# Fitting a nanobody to a cold-shock domain

How can a binder grip a surface where small hydrophobic side chains lie among charged residues and exposed backbone? This site on a bacterial cold-shock domain (CSD) protein poses that problem: a nanobody must cover the nonpolar parts of strands and loops while leaving polar groups with partners or access to water.

Target sequence: MRRGVVKWFDEVKGYGYLESESGEEIFVHFSNIEHDKRFKTLVPGAVVEYEAIIGEMGLKAIYVKELDQSVG

Starting nanobody: EVQLVESGGGLVQPGGSLRLSCAASGRLSSNNYMAWYRQAPGKGRELVAGIFSSGTTNYADSVKGRFTISRDNAKNTLYLQMNSLRPEDTAVYYCAALDLSRLKLPSEPVDELYYWGQGTLVTVSS

Folding the sequences together gives this model.
């Protein structure tokens, strides 16, 4: 499991991108988002945990979960 | 560690403009994300705009076209230009920074990854 930050997510098209700790861009499709009770979307700036593989179009997530952030 | 100090808040009439600044000091790696968040009375803290060290930006839908985030890497300073201000923009605005290199640390609590400033109040009222 690696950690990243949500760059953007298009709720209509159901995909977006993360940025890794080393600056890599990771594609996310909504089908790979672990949801709890929310829509399968991601909030820009949220810290996530993810697992990625190298696909034909670059890095893609096979699992993504937003981590809870207690902002103060 | 990183310290963030906001400035530029104040009272402004609807339709007015303000420019917020955030001076960052301390050790922030070259791979980072800086952002403005805001918190209105009785609401949670929400993202307003963010900018990665690469220059990629994101904005909340409610501020697109009115607010512009920018950064000066030489001065280690984050800016938010707020135009066409509305009463619903009234909030305490917080500067935030995330050092992406800290994401390598598996035991670090998520709620300690962001650095936060003290906040600067923006009031939009006639």
């Amino acid at each position: 499991m690696r950690r990243g930050v949500v760059k953007w997510f298009d709720e209509v098209k159901g995909y977006g991108y993360l940025e890794s700790e080393s600056g890599e861009e990771i594609f996310v499709h909504f089908s790979n988002i672990e949801h709890d009770k929310r829509f399968k979307t991601l909030v820009p700036g949220a810290v996530v945990e993810y697992e990625a593989i190298i696909g034909e179009m670059g890095l893609k997530a096979i699992y993504v979960k937003e981590l809870d952030q207690s902002v103060g | 560690e990183v310290q963030l100090v906001e400035s530029g808040g104040g009272l402004v009439q609807p339709g007015g403009s303000l420019r917020l600044s955030c001076a960052a000091s301390g050790r922030l790696s070259s791979n980072n994300y800086m952002a403005w968040y805001r918190q209105a009375p009785g609401k949670g803290r929400e993202l307003v705009a963010g900018i990665f060290s690469s220059g990629t930006t994101n904005y909340a839908d409610s501020v697109k076209g009115r607010f512009t985030i920018s950064r000066d890497n030489a001065k280690n300073t984050l800016y938010l230009q707020m135009n066409s201000l509305r009463p619903e923009d009234t909030a305490v605005y917080y500067c935030a920074a995330l050092d992406l290199s800290r994401l390598k640390l598996p035991s670090e609590p998520v709620d300690e990854l962001y650095y936060w400033g003290q906040g600067t109040l923006v009031t939009v009222s006639s």

All structures and binding effects here are computed, and none has been measured. Numbering runs sequentially along each chain and follows no antibody scheme. Each mutant is made from, and compared with, the best design so far, called the template.

## 1. Y33A

Q: Binder Tyr33, in CDR1, rests against target Gly45. What does Y33A do?

A: It is predicted to impair binding, so Tyr33 stays. No reliable bound arrangement emerges. Glycine has no side chain to offer, and alanine may be too short to reach its backbone.

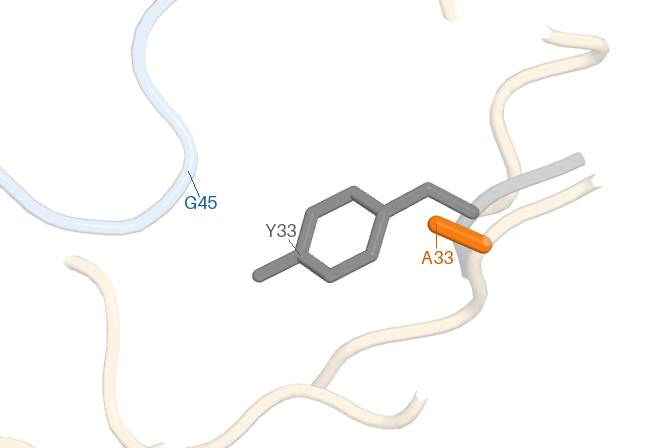
Y33A is shown near target Gly45, with the old side chain gray, the new one orange and the target blue. These views use one predicted model apiece and draw its polar contacts as dashes; some don't hold up in repeat predictions, and the text doesn't count them.

## 2. E108D

Q: In CDR3, binder Glu108 hydrogen-bonds through its backbone to target Arg3. How does the shorter acid of E108D fare?

A: Predicted binding is essentially unchanged, and the template keeps Glu108. Aspartate makes the same bond, probably because a backbone interaction depends little on side-chain length.

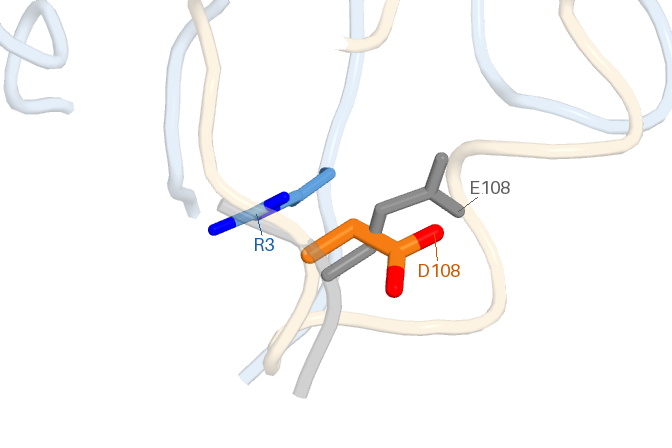
E108D is shown with target Arg3.

## 3. Y33R

Q: Y33R replaces the binder ring lying against target Gly45 with a long, positively charged side chain. What follows?

A: This mutant is predicted to improve binding and becomes the template. Arg33 still meets Gly45. Elsewhere, binder Tyr37 gains contact with target Val71 and binder Leu103 with target Val47, while binder Leu47 leaves target Pro44. Arginine may preserve tyrosine's reach while flexing enough to let the interface settle.

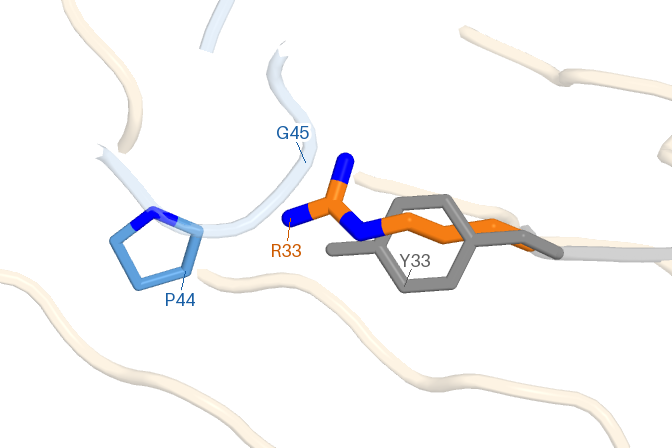
Y33R is shown with target Pro44 and Gly45.

## 4. T56A

Q: Binder Thr56, in CDR2, lies against target Lys7. What is the effect of T56A?

A: The mutation is predicted to impair binding and is dropped. Ala56 only grazes Lys7, and binder Trp116 loses target Val71, although binder Leu47 regains target Pro44. Threonine's extra bulk probably helps cover the lysine's hydrocarbon stem.

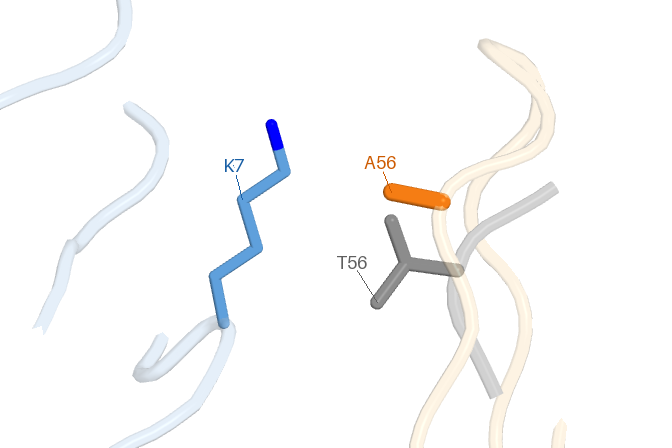
T56A is shown with target Lys7.

## 5. N31S and K104F

Q: Binder Asn31, in CDR1, hydrogen-bonds to the backbone of target Glu21, a residue that binder Lys104 in CDR3 also touches. What do N31S and K104F do together?

A: They are predicted to impair binding, and neither is kept. Ser31 merely skims target Glu19 and Glu21 through Gly23, while Phe104 hardly meets Glu21. The cost could come from the lost hydrogen bond, the loss of positive charge beside an acid, or both.

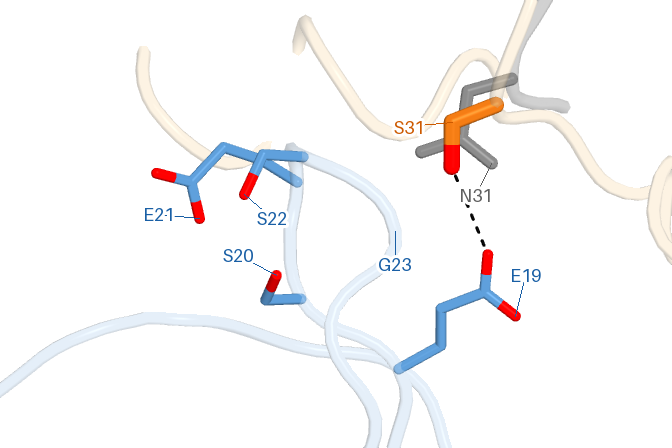
N31S is shown with target Glu19 through Gly23.

## 6. L103K

Q: Binder Leu103, in CDR3, nestles against target strand residues Arg3, Gly4 and Val47. What happens with L103K?

A: Lysine is predicted to impair binding severely, so leucine remains. The complex cannot be modelled with confidence. Plausibly, a positive charge is costly to bury beside a valine and near an arginine.

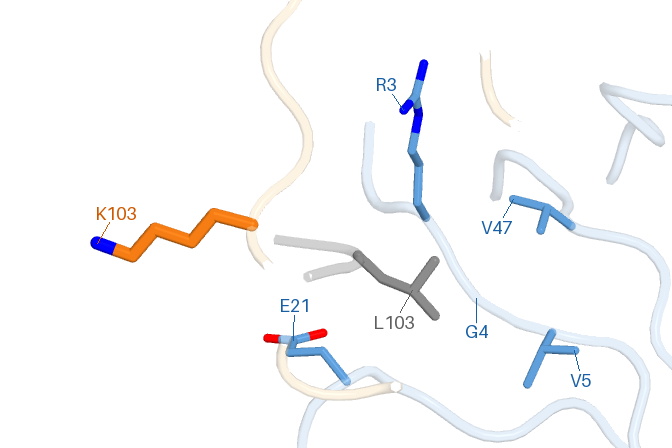
L103K is laid onto the template's pose beside target Arg3, Gly4, Val5, Glu21 and Val47.

## 7. S101Y and L103W

Q: In binder CDR3, Ser101 just brushes target Glu21, while Leu103 covers target Arg3, Gly4 and Val47. How do the aromatic mutations S101Y and L103W fare?

A: The pair is predicted to impair binding greatly and is discarded. No dependable pose is found. Tryptophan may be too bulky for leucine's place, though the tyrosine could also contribute.

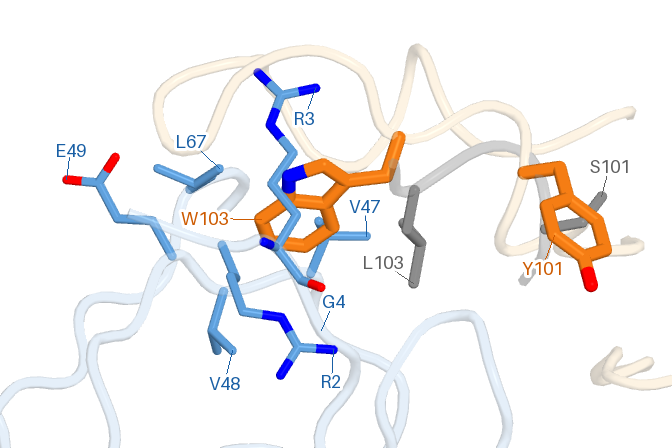
L103W and S101Y are laid onto the template's pose near target residues including Arg3, Gly4 and Val47.

## 8. L103A and V110L

Q: L103A shortens the binder side chain on target Arg3, Gly4 and Val47, while V110L enlarges the CDR3 valine touching target Leu67 and Asp68. What results?

A: Together they are predicted to impair binding sharply, and the template stands. The mutant's placement is uncertain. Alanine may leave hydrophobic surface uncovered, but crowding by Leu110 cannot be excluded.

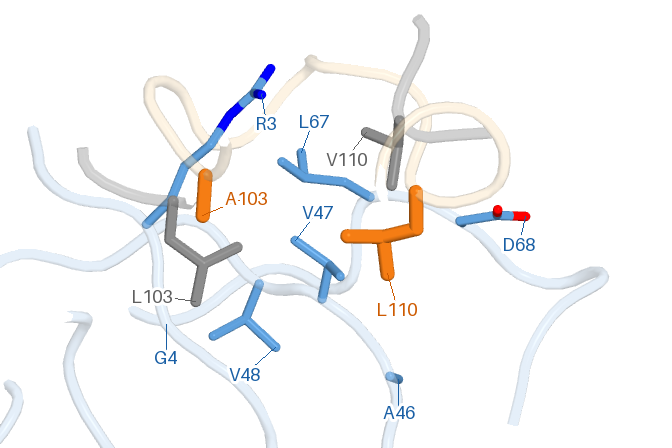
V110L and L103A are laid onto the template's pose near target Arg3, Gly4, Val47, Leu67 and Asp68.

## 9. N58W

Q: Binder Asn58, in CDR2, hydrogen-bonds to the backbone of target Lys7 and touches target Pro44. What does N58W do?

A: It is predicted to impair binding heavily, so Asn58 is retained. No convincing complex results. A space that suits a small amide probably cannot accommodate an indole ring.

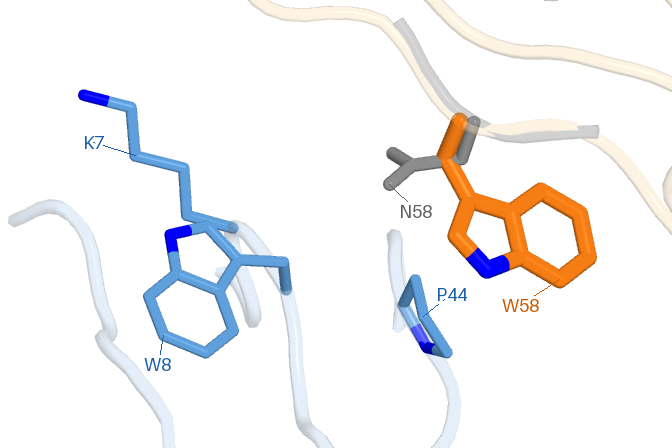
N58W is shown with target Lys7, Trp8 and Pro44.

## 10. N31H

Q: Binder Asn31 hydrogen-bonds to the backbone of target Glu21. What if N31H puts an imidazole there?

A: Histidine is predicted to improve binding and joins Arg33 in the template. His31 bonds instead to the backbone of target Ser22 and lies against both Ser22 and Gly23. Its advantage may be a flat ring that covers the loop while still supplying a hydrogen bond.

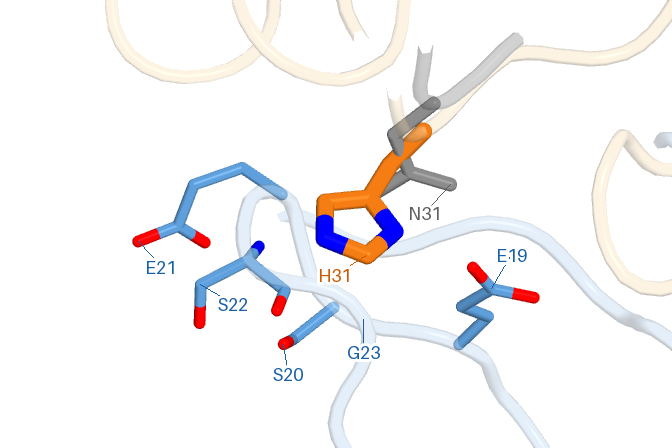
N31H is shown with target Glu19 through Gly23.

## 11. Y114E

Q: Binder Tyr114, in CDR3, hydrogen-bonds to the backbone of target Gly45. What comes of Y114E?

A: This mutation is predicted to impair binding severely and is not kept. Glu114 lacks the bond and only grazes target Gln69 and Val71, while binder Leu98 loses target Val5. Charged glutamate has neither tyrosine's ring nor its ability to donate a hydrogen bond, and either loss may matter.

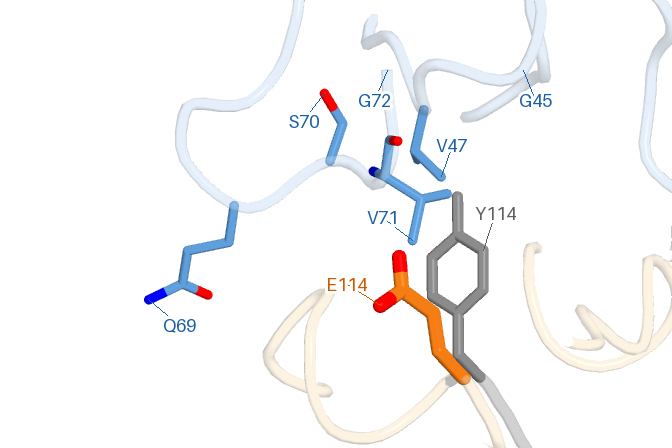
Y114E is shown with target Gly45, Val47 and Gln69 through Gly72.

## 12. R33I and S101G

Q: Binder Arg33 reaches target Gly45, and binder Ser101 lightly touches target Glu21. How do R33I and S101G fare?

A: The combination is predicted to impair binding greatly, leaving the template as it is. No trustworthy pose emerges. Isoleucine, like alanine, may lack the necessary reach, although glycine could also loosen CDR3.

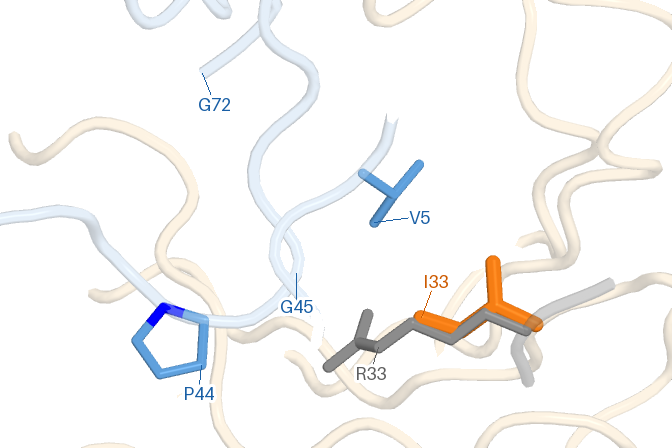
R33I is shown with target Val5, Pro44, Gly45 and Gly72.

## 13. N58Y and K104H

Q: Binder Asn58 meets target Pro44 and the Lys7 backbone, while binder Lys104 rests on target Glu21. What do N58Y and K104H do?

A: They are predicted to impair binding sharply, and both are dropped. The bound arrangement is unresolved. As with N58W, a large ring may not fit, but the effect of His104 cannot be separated.

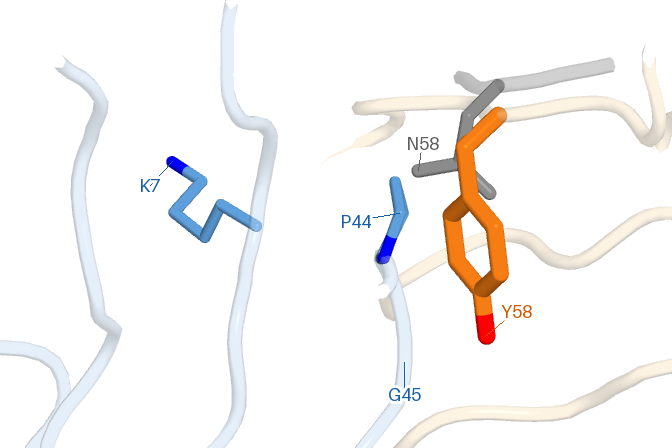
N58Y is shown with target Lys7, Pro44 and Gly45.

## 14. L103S and V110M

Q: Binder Leu103 covers target Arg3, Gly4 and Val47, and binder Val110 now touches target Val47 and Leu67. What follows from L103S with V110M?

A: This pair is predicted to impair binding severely and is set aside. The nanobody cannot be placed reliably. Losing leucine's hydrophobic fit would agree with the other mutants at position 103, though methionine may add its own cost.

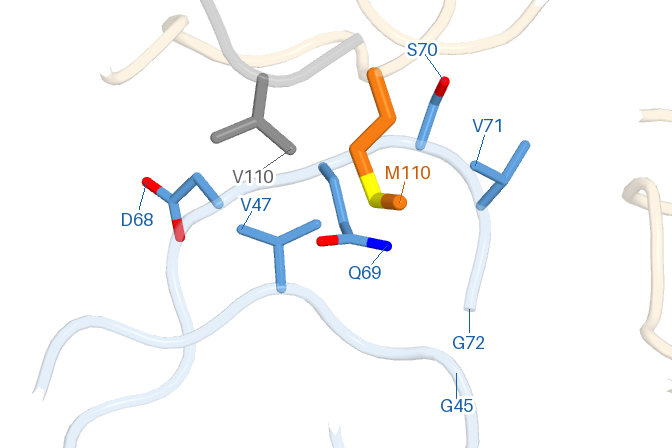
V110M is laid onto the template's pose beside target Gly45, Val47 and Asp68 through Gly72.

## 15. S101K and P106L

Q: In binder CDR3, Ser101 scarcely reaches target Glu21, and Pro106 just brushes target Arg3. What do S101K and P106L do?

A: They are predicted to improve binding, and both enter the template. Leu106 lies against Arg3, and the backbones of binder Leu105 and Leu106 both hydrogen-bond to it. Lys101 still hardly touches Glu21, and binder Asn58 loses its bond to target Lys7. Replacing proline frees a backbone NH and may let the loop align with the target strand. Lysine could also attract Glu21 from a distance, so neither mutation earns sole credit.

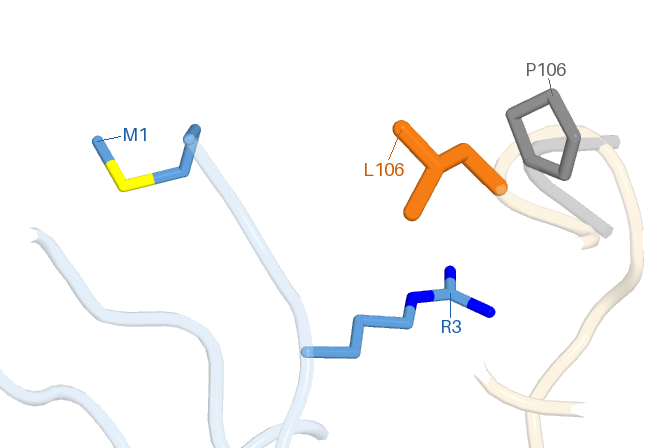
P106L is shown with target Met1 and Arg3.

## 16. D111Y

Q: Binder Asp111, in CDR3, touches target Gln69 and Ser70, hydrogen-bonding to the serine's backbone and side chain. What is the effect of D111Y?

A: Tyrosine is predicted to impair binding, so Asp111 stays. Tyr111 only skims target Val71, and binder Leu100 loses target Val5. The compact carboxylate probably accepts hydrogen bonds in a geometry that tyrosine cannot match.

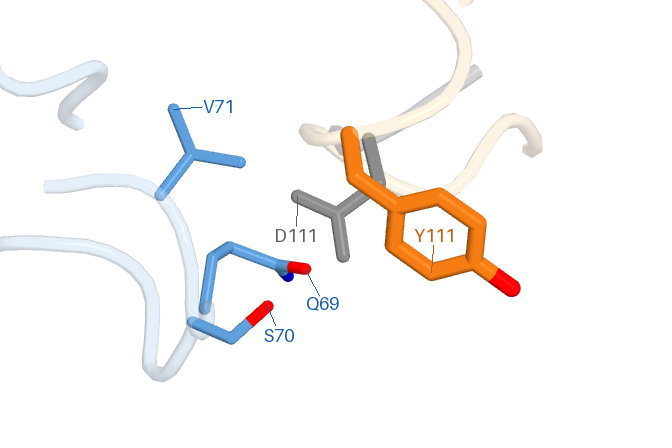
D111Y is shown with target Gln69, Ser70 and Val71.

## What this target wants from a binder

The best design carries N31H, Y33R, S101K and P106L, which together are predicted to improve binding greatly over the start.

Final nanobody: EVQLVESGGGLVQPGGSLRLSCAASGRLSSHNRMAWYRQAPGKGRELVAGIFSSGTTNYADSVKGRFTISRDNAKNTLYLQMNSLRPEDTAVYYCAALDLKRLKLLSEPVDELYYWGQGTLVTVSS

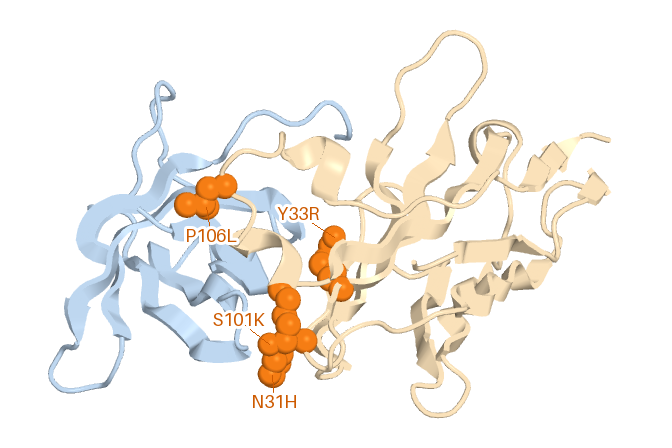
The final complex shows the target in pale blue and the binder in pale orange, with side chains that differ from the start as orange spheres.

The predictions favor a hydrophobic center, with binder Phe52, Leu100, Leu103 and Val110 collectively covering target Val5 and Val47. Leucine appears especially well suited to position 103, although only the lysine replacement is tested alone. Binder framework residues Tyr37, Arg45 and Trp116 extend the interface to target Val71.

Around this center, the models favor engaging the target's backbone and polar groups. On the binder, that means a hydrogen-bonding ring at 31, a long side chain such as arginine at 33, threonine over alanine at 56, a small amide at 58 and aspartate at 111. Tyrosine is preferred at 114, where it bonds to target Gln69 in the final model. Binder residues 105, 106 and 108 offer their backbones to target Arg3, an arrangement seen with Leu106 and Lys101 together.

The predictions argue against positive charge at binder position 103, an acid at 114, large aromatic rings at 58 or 111, and trimming 33 or 56 to alanine.